# Changes to a minibinder against dTDP-4-dehydrorhamnose 3,5-epimerase

The target is dTDP-4-dehydrorhamnose 3,5-epimerase, a bacterial enzyme of the pathway that makes dTDP-L-rhamnose.

Target sequence: MIKGVKITKLKIIQDDRGKVMHMLRKDSEVFKNFGEIYFSTIYFDKIKAWHLHKESTLNYTCVKGKVRLVLFDDRSDSLSKGSIQEIILSPNDYNLVTIPNNIWNGFKGLDKDESIIANCLDMPHNENEMVRIDPFDKTIKYNWK

Starting binder, 63 residues: QTERERALEELQELMQALLDRASKDGGGSDVVIRITFNPENKSAEELAELIEYAREFAEQYFQ

The two are predicted to dock like this:
Amino acid sequence: MIKGVKITKLKIIQDDRGKVMHMLRKDSEVFKNFGEIYFSTIYFDKIKAWHLHKESTLNYTCVKGKVRLVLFDDRSDSLSKGSIQEIILSPNDYNLVTIPNNIWNGFKGLDKDESIIANCLDMPHNENEMVRIDPFDKTIKYNWK
Amino acid sequence: QTERERALEELQELMQALLDRASKDGGGSDVVIRITFNPENKSAEELAELIEYAREFAEQYFQ
């Protein structure tokens, strides 16, 4: 319930050949613009955190495996400042998480096999608008275990 | 019991109800969503506003 975070249920269309997993359409309520799409992988028990985008909106979904997505709101003017939101992402409960700028985020691999996270941003990758801190940095009080 | 303490208790109960419902609707026994607040610097009025926002969130998320 971090202000500005949206969780959208996504469609999977399956037949006897396989499935089509929808992610983000131009006519979606959460669509702003297309900037870039990329796929990240993560092994069991590994952590990729903490990331913050000062300008970009992120759209995360998990297309294979399972991850715990964790969000932390430290925005100075936010009603939800200080909140942590944990969301399980997997094809078995297939959702898109739209994350506004200035939200700390990261994820932990929960599947015994490699998990695949798709991220569609509303602007291209730009190192100048990104901030990173160690997953175990004391400034974010979250126990990844 | 103060107004702030009552508002905090209400918010905590609402968050627990959302967690319980998310666990039921998420398929299997996994917890699908969990939200943790830090209420330390929030007034009773701000907590009441959070309660209203949490109710709106629940209506949208569980549609």

The site centres on the target strand from Gly82 to Ile88 and the preceding loop, Leu79 to Lys81. Around them lie hydrophobic Met1 and Ile7 and several charged residues, including Lys3, Lys9, Lys66, Arg68 and Asp93.

None of these binders has been made or assayed, and all structures and outcomes are computed. Each design is built on, and compared with, the best one so far, called the reference. The first reference is the starting binder, which has no reliable placement on the target.

## Design 1: D25Q+T36I+Y53D

The changes fall in the binder's first helix (Asp25), strand (Thr36) and second helix (Tyr53), none with dependable contacts yet. Carrying all three, the binder is predicted to attach more firmly, and it becomes the reference.

Gln25 hydrogen-bonds to target Asp93, Ile36 pairs its backbone with target Ile84, and Asp53 forms a salt bridge with target Lys3. Better charge matching and a strand-friendly isoleucine may both help, but their contributions cannot be separated.

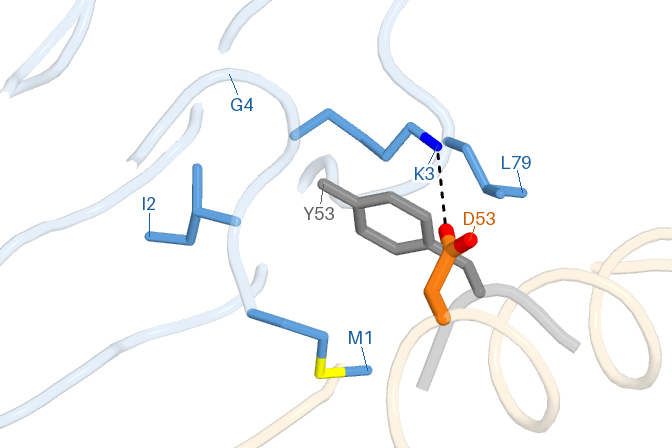
Y53D near target Met1, Lys3 and Leu79, with the old side chain gray, the new one orange and target residues blue. Here and below, any dashes link polar atoms that lie close in one sampled model; some don't hold up in repeat predictions, and the text doesn't count them.

## Design 2: I35T

Ile35, in the binder's strand, rests against target Met1 and Gln85. I35T is expected to make a much looser binder than the reference. The variant has no clear position on the target, possibly because smaller, polar threonine gives up hydrophobic contact that this reference depends on.

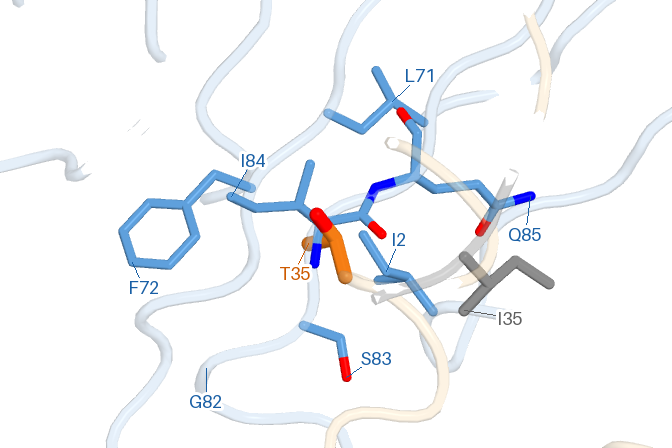
I35T laid onto the earlier design's pose, with target Ser83, Ile84 and Gln85 among the residues drawn.

## Design 3: I35V+E59R+Q60D

Binder Ile35 contacts target Met1 and Gln85, while Glu59 and Gln60 in the second helix have no lasting target partner. The computed verdict on the trio is a loss. Placement becomes uncertain. Valine may be too short to cover the same surface, although the altered helix charges could also be responsible.

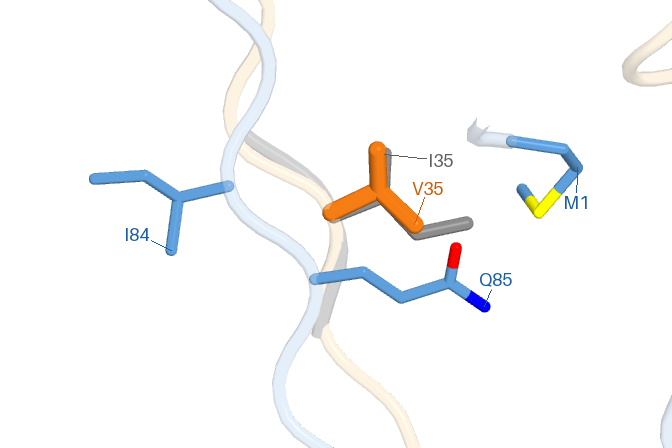
I35V with target Met1, Ile84 and Gln85.

## Design 4: R34M

Binder Arg34, in the strand, meets target Glu86 through backbone hydrogen bonding, packing and a salt bridge, but also lies near the like charge of target Lys145. The model says R34M greatly weakens the interface. No trustworthy bound arrangement remains. Methionine is long but neutral, which suggests that attraction to Glu86 outweighs any repulsion from Lys145.

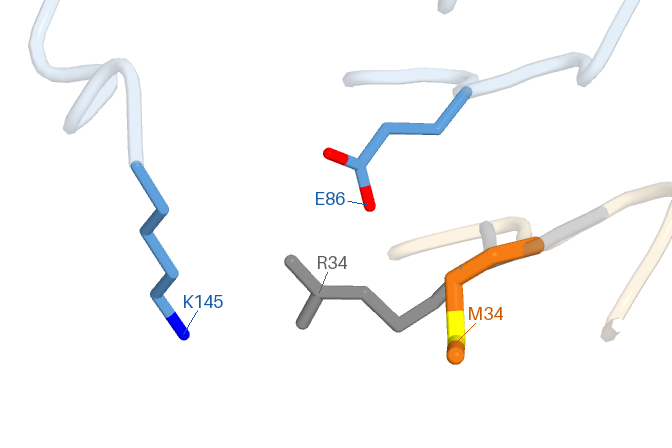
R34M with target Glu86 and Lys145.

## Design 5: V31P

Val31, in the loop before the binder's strand, only grazes target Ile88. With V31P, the binder is predicted to hold on more firmly, and the change is kept.

Proline's contact with Ile88 is just as faint, but neighbouring binder Asp30 gains a salt bridge with target Arg68. Proline restricts backbone rotation, so it may hold the loop in a shape that suits the site.

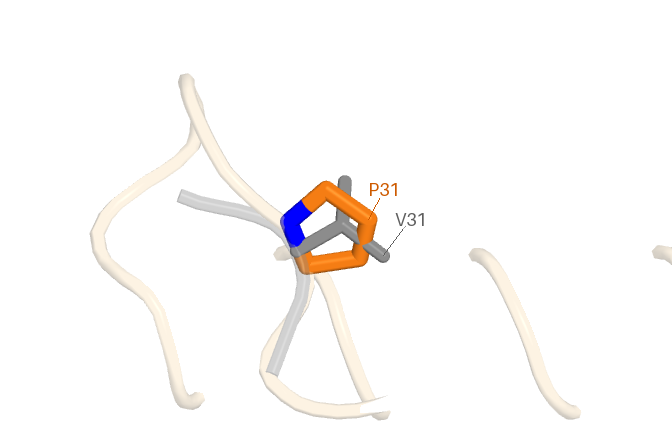
V31P, with no target residue close enough to be drawn.

## Design 6: I35T

In the reference that now includes Pro31, binder Ile35 still lies against target Met1 and Gln85. I35T again gives a far looser binder in the prediction. The complex cannot be placed with confidence, so the altered loop apparently does not compensate for losing isoleucine.

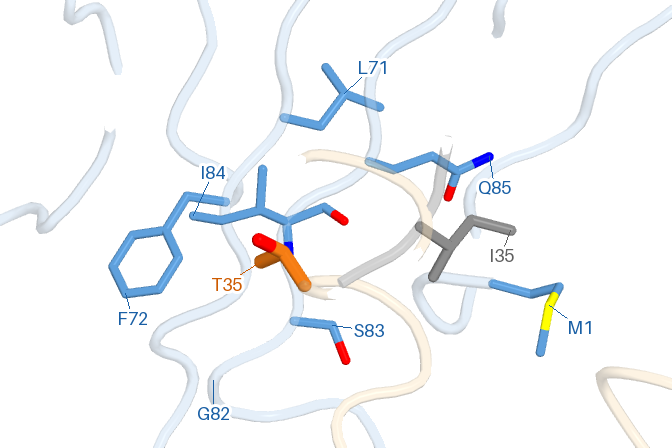
I35T overlaid on the earlier design's pose, with target residues including Met1, Ile84 and Gln85.

## Design 7: I36N

Binder Ile36 makes both backbone and side-chain contact with target Ile84. For I36N, the predicted verdict is a loss. The backbone hydrogen bonding survives but the packing disappears. Polar asparagine is probably a poorer neighbour for Ile84, and it is also less inclined to form a strand.

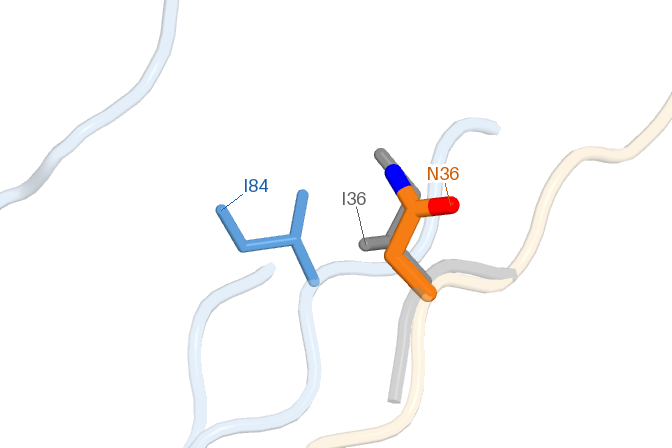
I36N beside target Ile84.

## Design 8: I33N

Ile33, in the binder's strand, sits against target Ile87. According to the model, I33N weakens the interface severely. The binder no longer settles into a defined position, plausibly because a polar amide cannot replace the hydrophobic contact between the isoleucines.

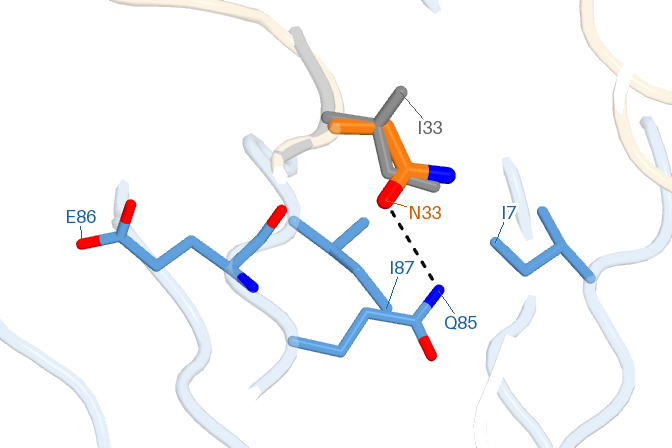
I33N with target Ile7, Gln85, Glu86 and Ile87.

## Design 9: E46V

Glu46, in the binder's second helix, leans on target Leu79. Carrying E46V, the binder is expected to attach more firmly, and this becomes the reference.

Valine keeps the Leu79 contact, while binder Phe37 loses its contact with target Met1. A compact nonpolar side chain probably suits the leucine better than a charged one does.

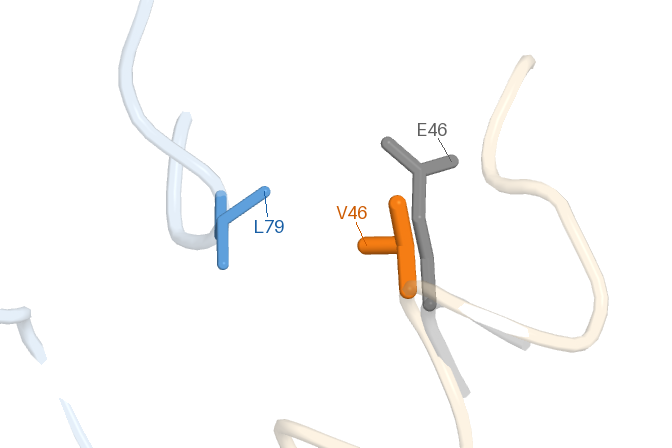
E46V beside target Leu79.

## Design 10: I33N

With Val46 in place, binder Ile33 still touches target Ile87. I33N is predicted to make a much looser binder than this reference too. Once more there is no dependable placement, suggesting that the gain in the helix cannot substitute for hydrophobic contact on the strand.

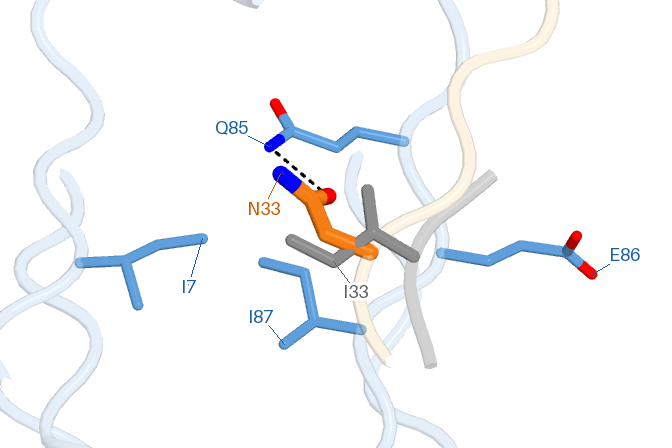
I33N near target Ile7 and Gln85 through Ile87.

## Design 11: I33K

Lysine now replaces binder Ile33, the partner of target Ile87. The computed verdict is a large loss, and the binder's position is unresolved. Lysine has a long hydrocarbon stem, but its charged tip is probably costly to bury against this nonpolar patch.

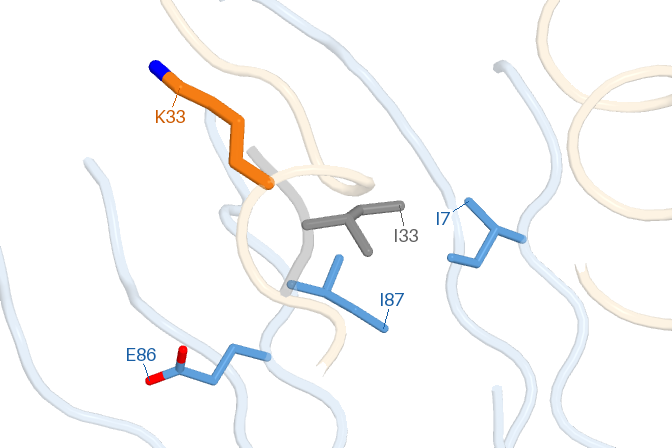
I33K with target Ile7, Glu86 and Ile87.

## Design 12: I33Y

Here an aromatic ring replaces binder Ile33 opposite target Ile87. The model says I33Y weakens the interface.

Tyrosine reaches target Met1, Ile7, Gln85 and Ile87 and hydrogen-bonds to Gln85, but binder Ile35 loses its own contact with Gln85. The ring seems hydrophobic enough to keep the binder in place, yet bulky enough to disturb its neighbour. Touching more residues need not mean a better fit.

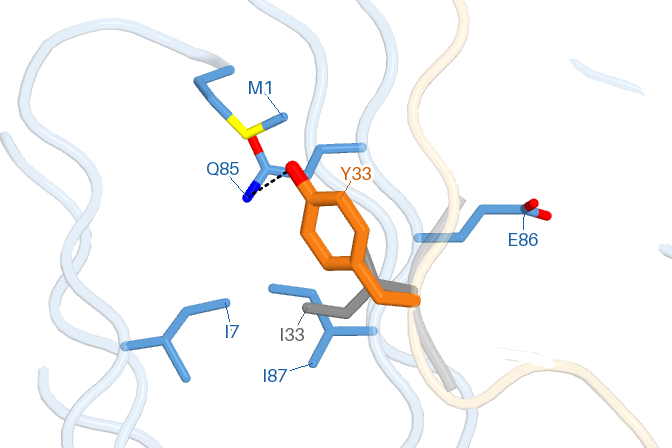
I33Y among target Met1, Ile7, Gln85, Glu86 and Ile87.

## Design 13: V32T

Val32, in the loop just before the binder's strand, pairs its backbone with that of target Ile88. With V32T, firmer attachment is predicted, and the change joins the reference.

Threonine preserves the pairing, while binder Ile36 stops packing against target Ile84. These contacts do not explain the gain. Threonine has valine's branched shape, and its hydroxyl may simply suit the surroundings better.

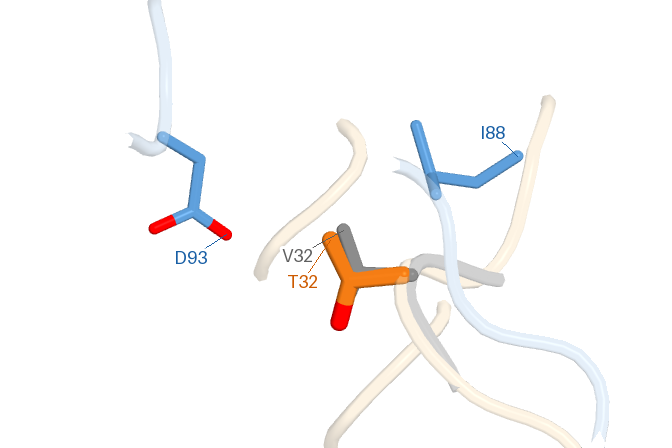
V32T with target Ile88 and Asp93.

## Design 14: P31A

Binder Pro31 makes only glancing contact with target Ile88. P31A is expected to leave the binder far looser than the reference. Alanine brushes Ile88 just as lightly, and binder Ala54 loses contact with target Met1. Since both valine and alanine fare worse than proline, control of the loop's shape is a likelier explanation than direct contact.

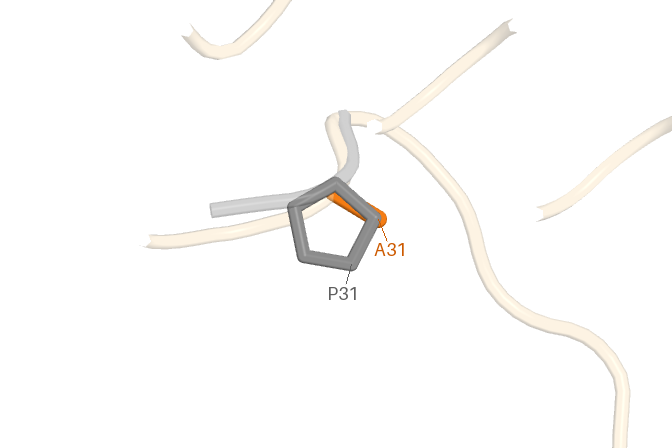
P31A, with no target residue near enough to appear.

## Design 15: I35T

Binder Ile35 continues to contact target Met1 and Gln85 in a reference that has since acquired Val46 and Thr32. The computed verdict on I35T is roughly neutral, and the reference keeps isoleucine.

Threonine still meets Met1 but loses Gln85, and binder Ala54 also loses Met1. The change that was so damaging in designs 2 and 6 is tolerated here, perhaps because the rest of the interface now holds the binder in position.

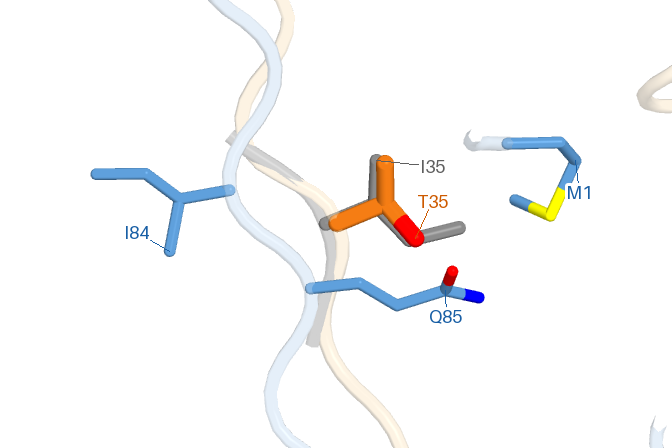
I35T with target Met1, Ile84 and Gln85.

## Design 16: N41I

Asn41, in the loop between the binder's strand and second helix, has no persistent contact with the target. The model says N41I sharply weakens the interface, leaving no reliable placement. Direct contacts offer no explanation. Asparagine can adopt turn conformations that isoleucine resists, so the loop's geometry may suffer.

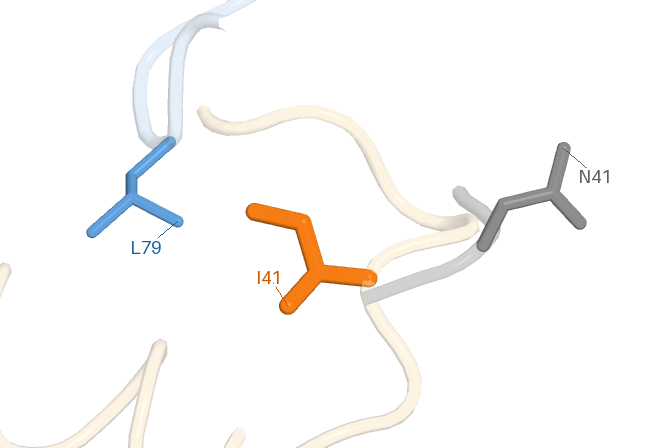
N41I laid onto the earlier design's pose, with target Leu79.

## Design 17: R21E+Q25R+T32V

In the binder's first helix, Arg21 has no regular target partner and Gln25 hydrogen-bonds to target Asp93. Loop residue Thr32 pairs with the backbone of target Ile88. Carrying the three changes, the binder is predicted to attach less firmly.

Glu21 makes no lasting contact, and Val32 retains the pairing. Arg25 forms a salt bridge with Asp93 but approaches positively charged target Lys9. That repulsion may contribute, as may undoing V32T, but no single change can be blamed.

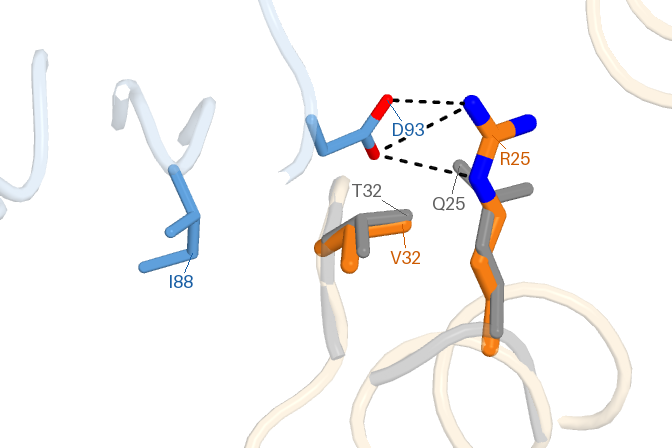
T32V and Q25R with target Ile88 and Asp93.

## Design 18: V46W

Val46, in the binder's second helix, rests on target Leu79. V46W is predicted to make a much looser binder than the reference.

Tryptophan still contacts Leu79 and adds a hydrogen bond to its backbone. However, binder Lys42 loses its hydrogen bond to the backbone of target Lys81, and binder Leu50 loses contact with target Ser80. The large ring probably keeps these neighbours from seating against the target loop.

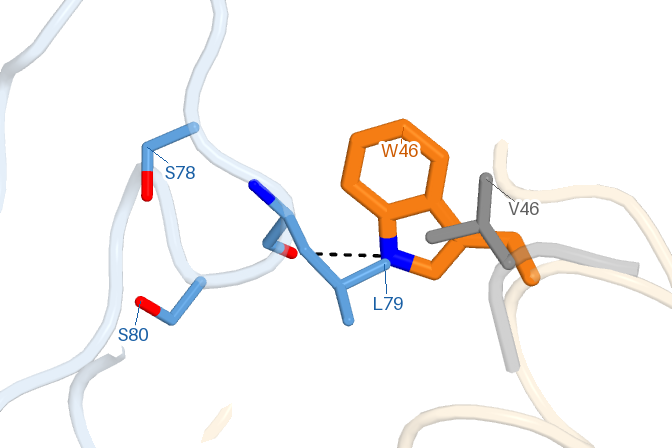
V46W with target Ser78, Leu79 and Ser80.

## The resulting binder: D25Q+V31P+V32T+T36I+E46V+Y53D

Design 13 is the best overall. It is predicted to bind far better than the start, and its interface is modelled with confidence.

Final sequence: QTERERALEELQELMQALLDRASKQGGGSDPTIRIIFNPENKSAEVLAELIEDAREFAEQYFQ

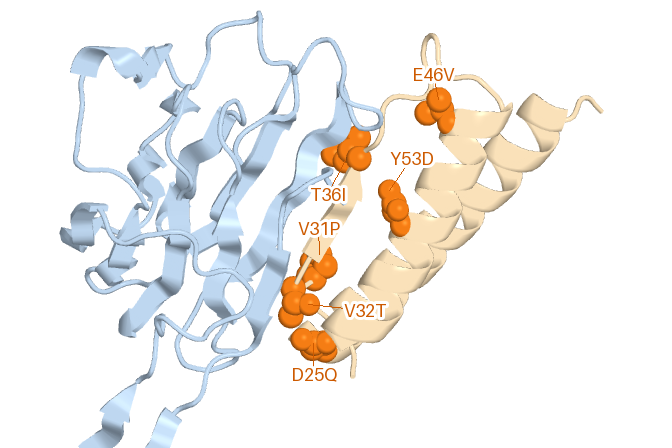
The whole final complex, with the target pale blue, the binder pale orange and side chains that differ from the start as orange spheres.

## What this target wants from a binder

The predictions favor a binder that lies along the target strand, with the backbones of binder positions 32, 34 and 36 bonded to target Ile88, Glu86 and Ile84 respectively. They prefer isoleucine at 33 against target Ile87 and arginine at 34 opposite Glu86. Isoleucine is the safest choice at 35, although threonine is tolerated in the best design, and it beats asparagine at 36. In the preceding loop, proline at 31 and threonine at 32 are favored. Nearby binder Asp30 finds a positive partner, which in the final model is target Lys66.

On the binder's second helix, the predictions favor compact, nonpolar valine at 46 against target Leu79. Binder Ala54, Phe57 and Tyr61 together cover target Met1 and Ile7, though none of them is varied here. Binder Asp53 and Gln25 supply polar contacts to target Lys3 and Asp93, with neither change examined alone.

The predictions argue against asparagine, lysine or bulky tyrosine at binder position 33, removing the charge at 34, and a large ring at 46. They also warn against treating loop residues as free to change: alanine at 31 and isoleucine at 41 are both very costly, although the residues they replace make little or no contact with the target.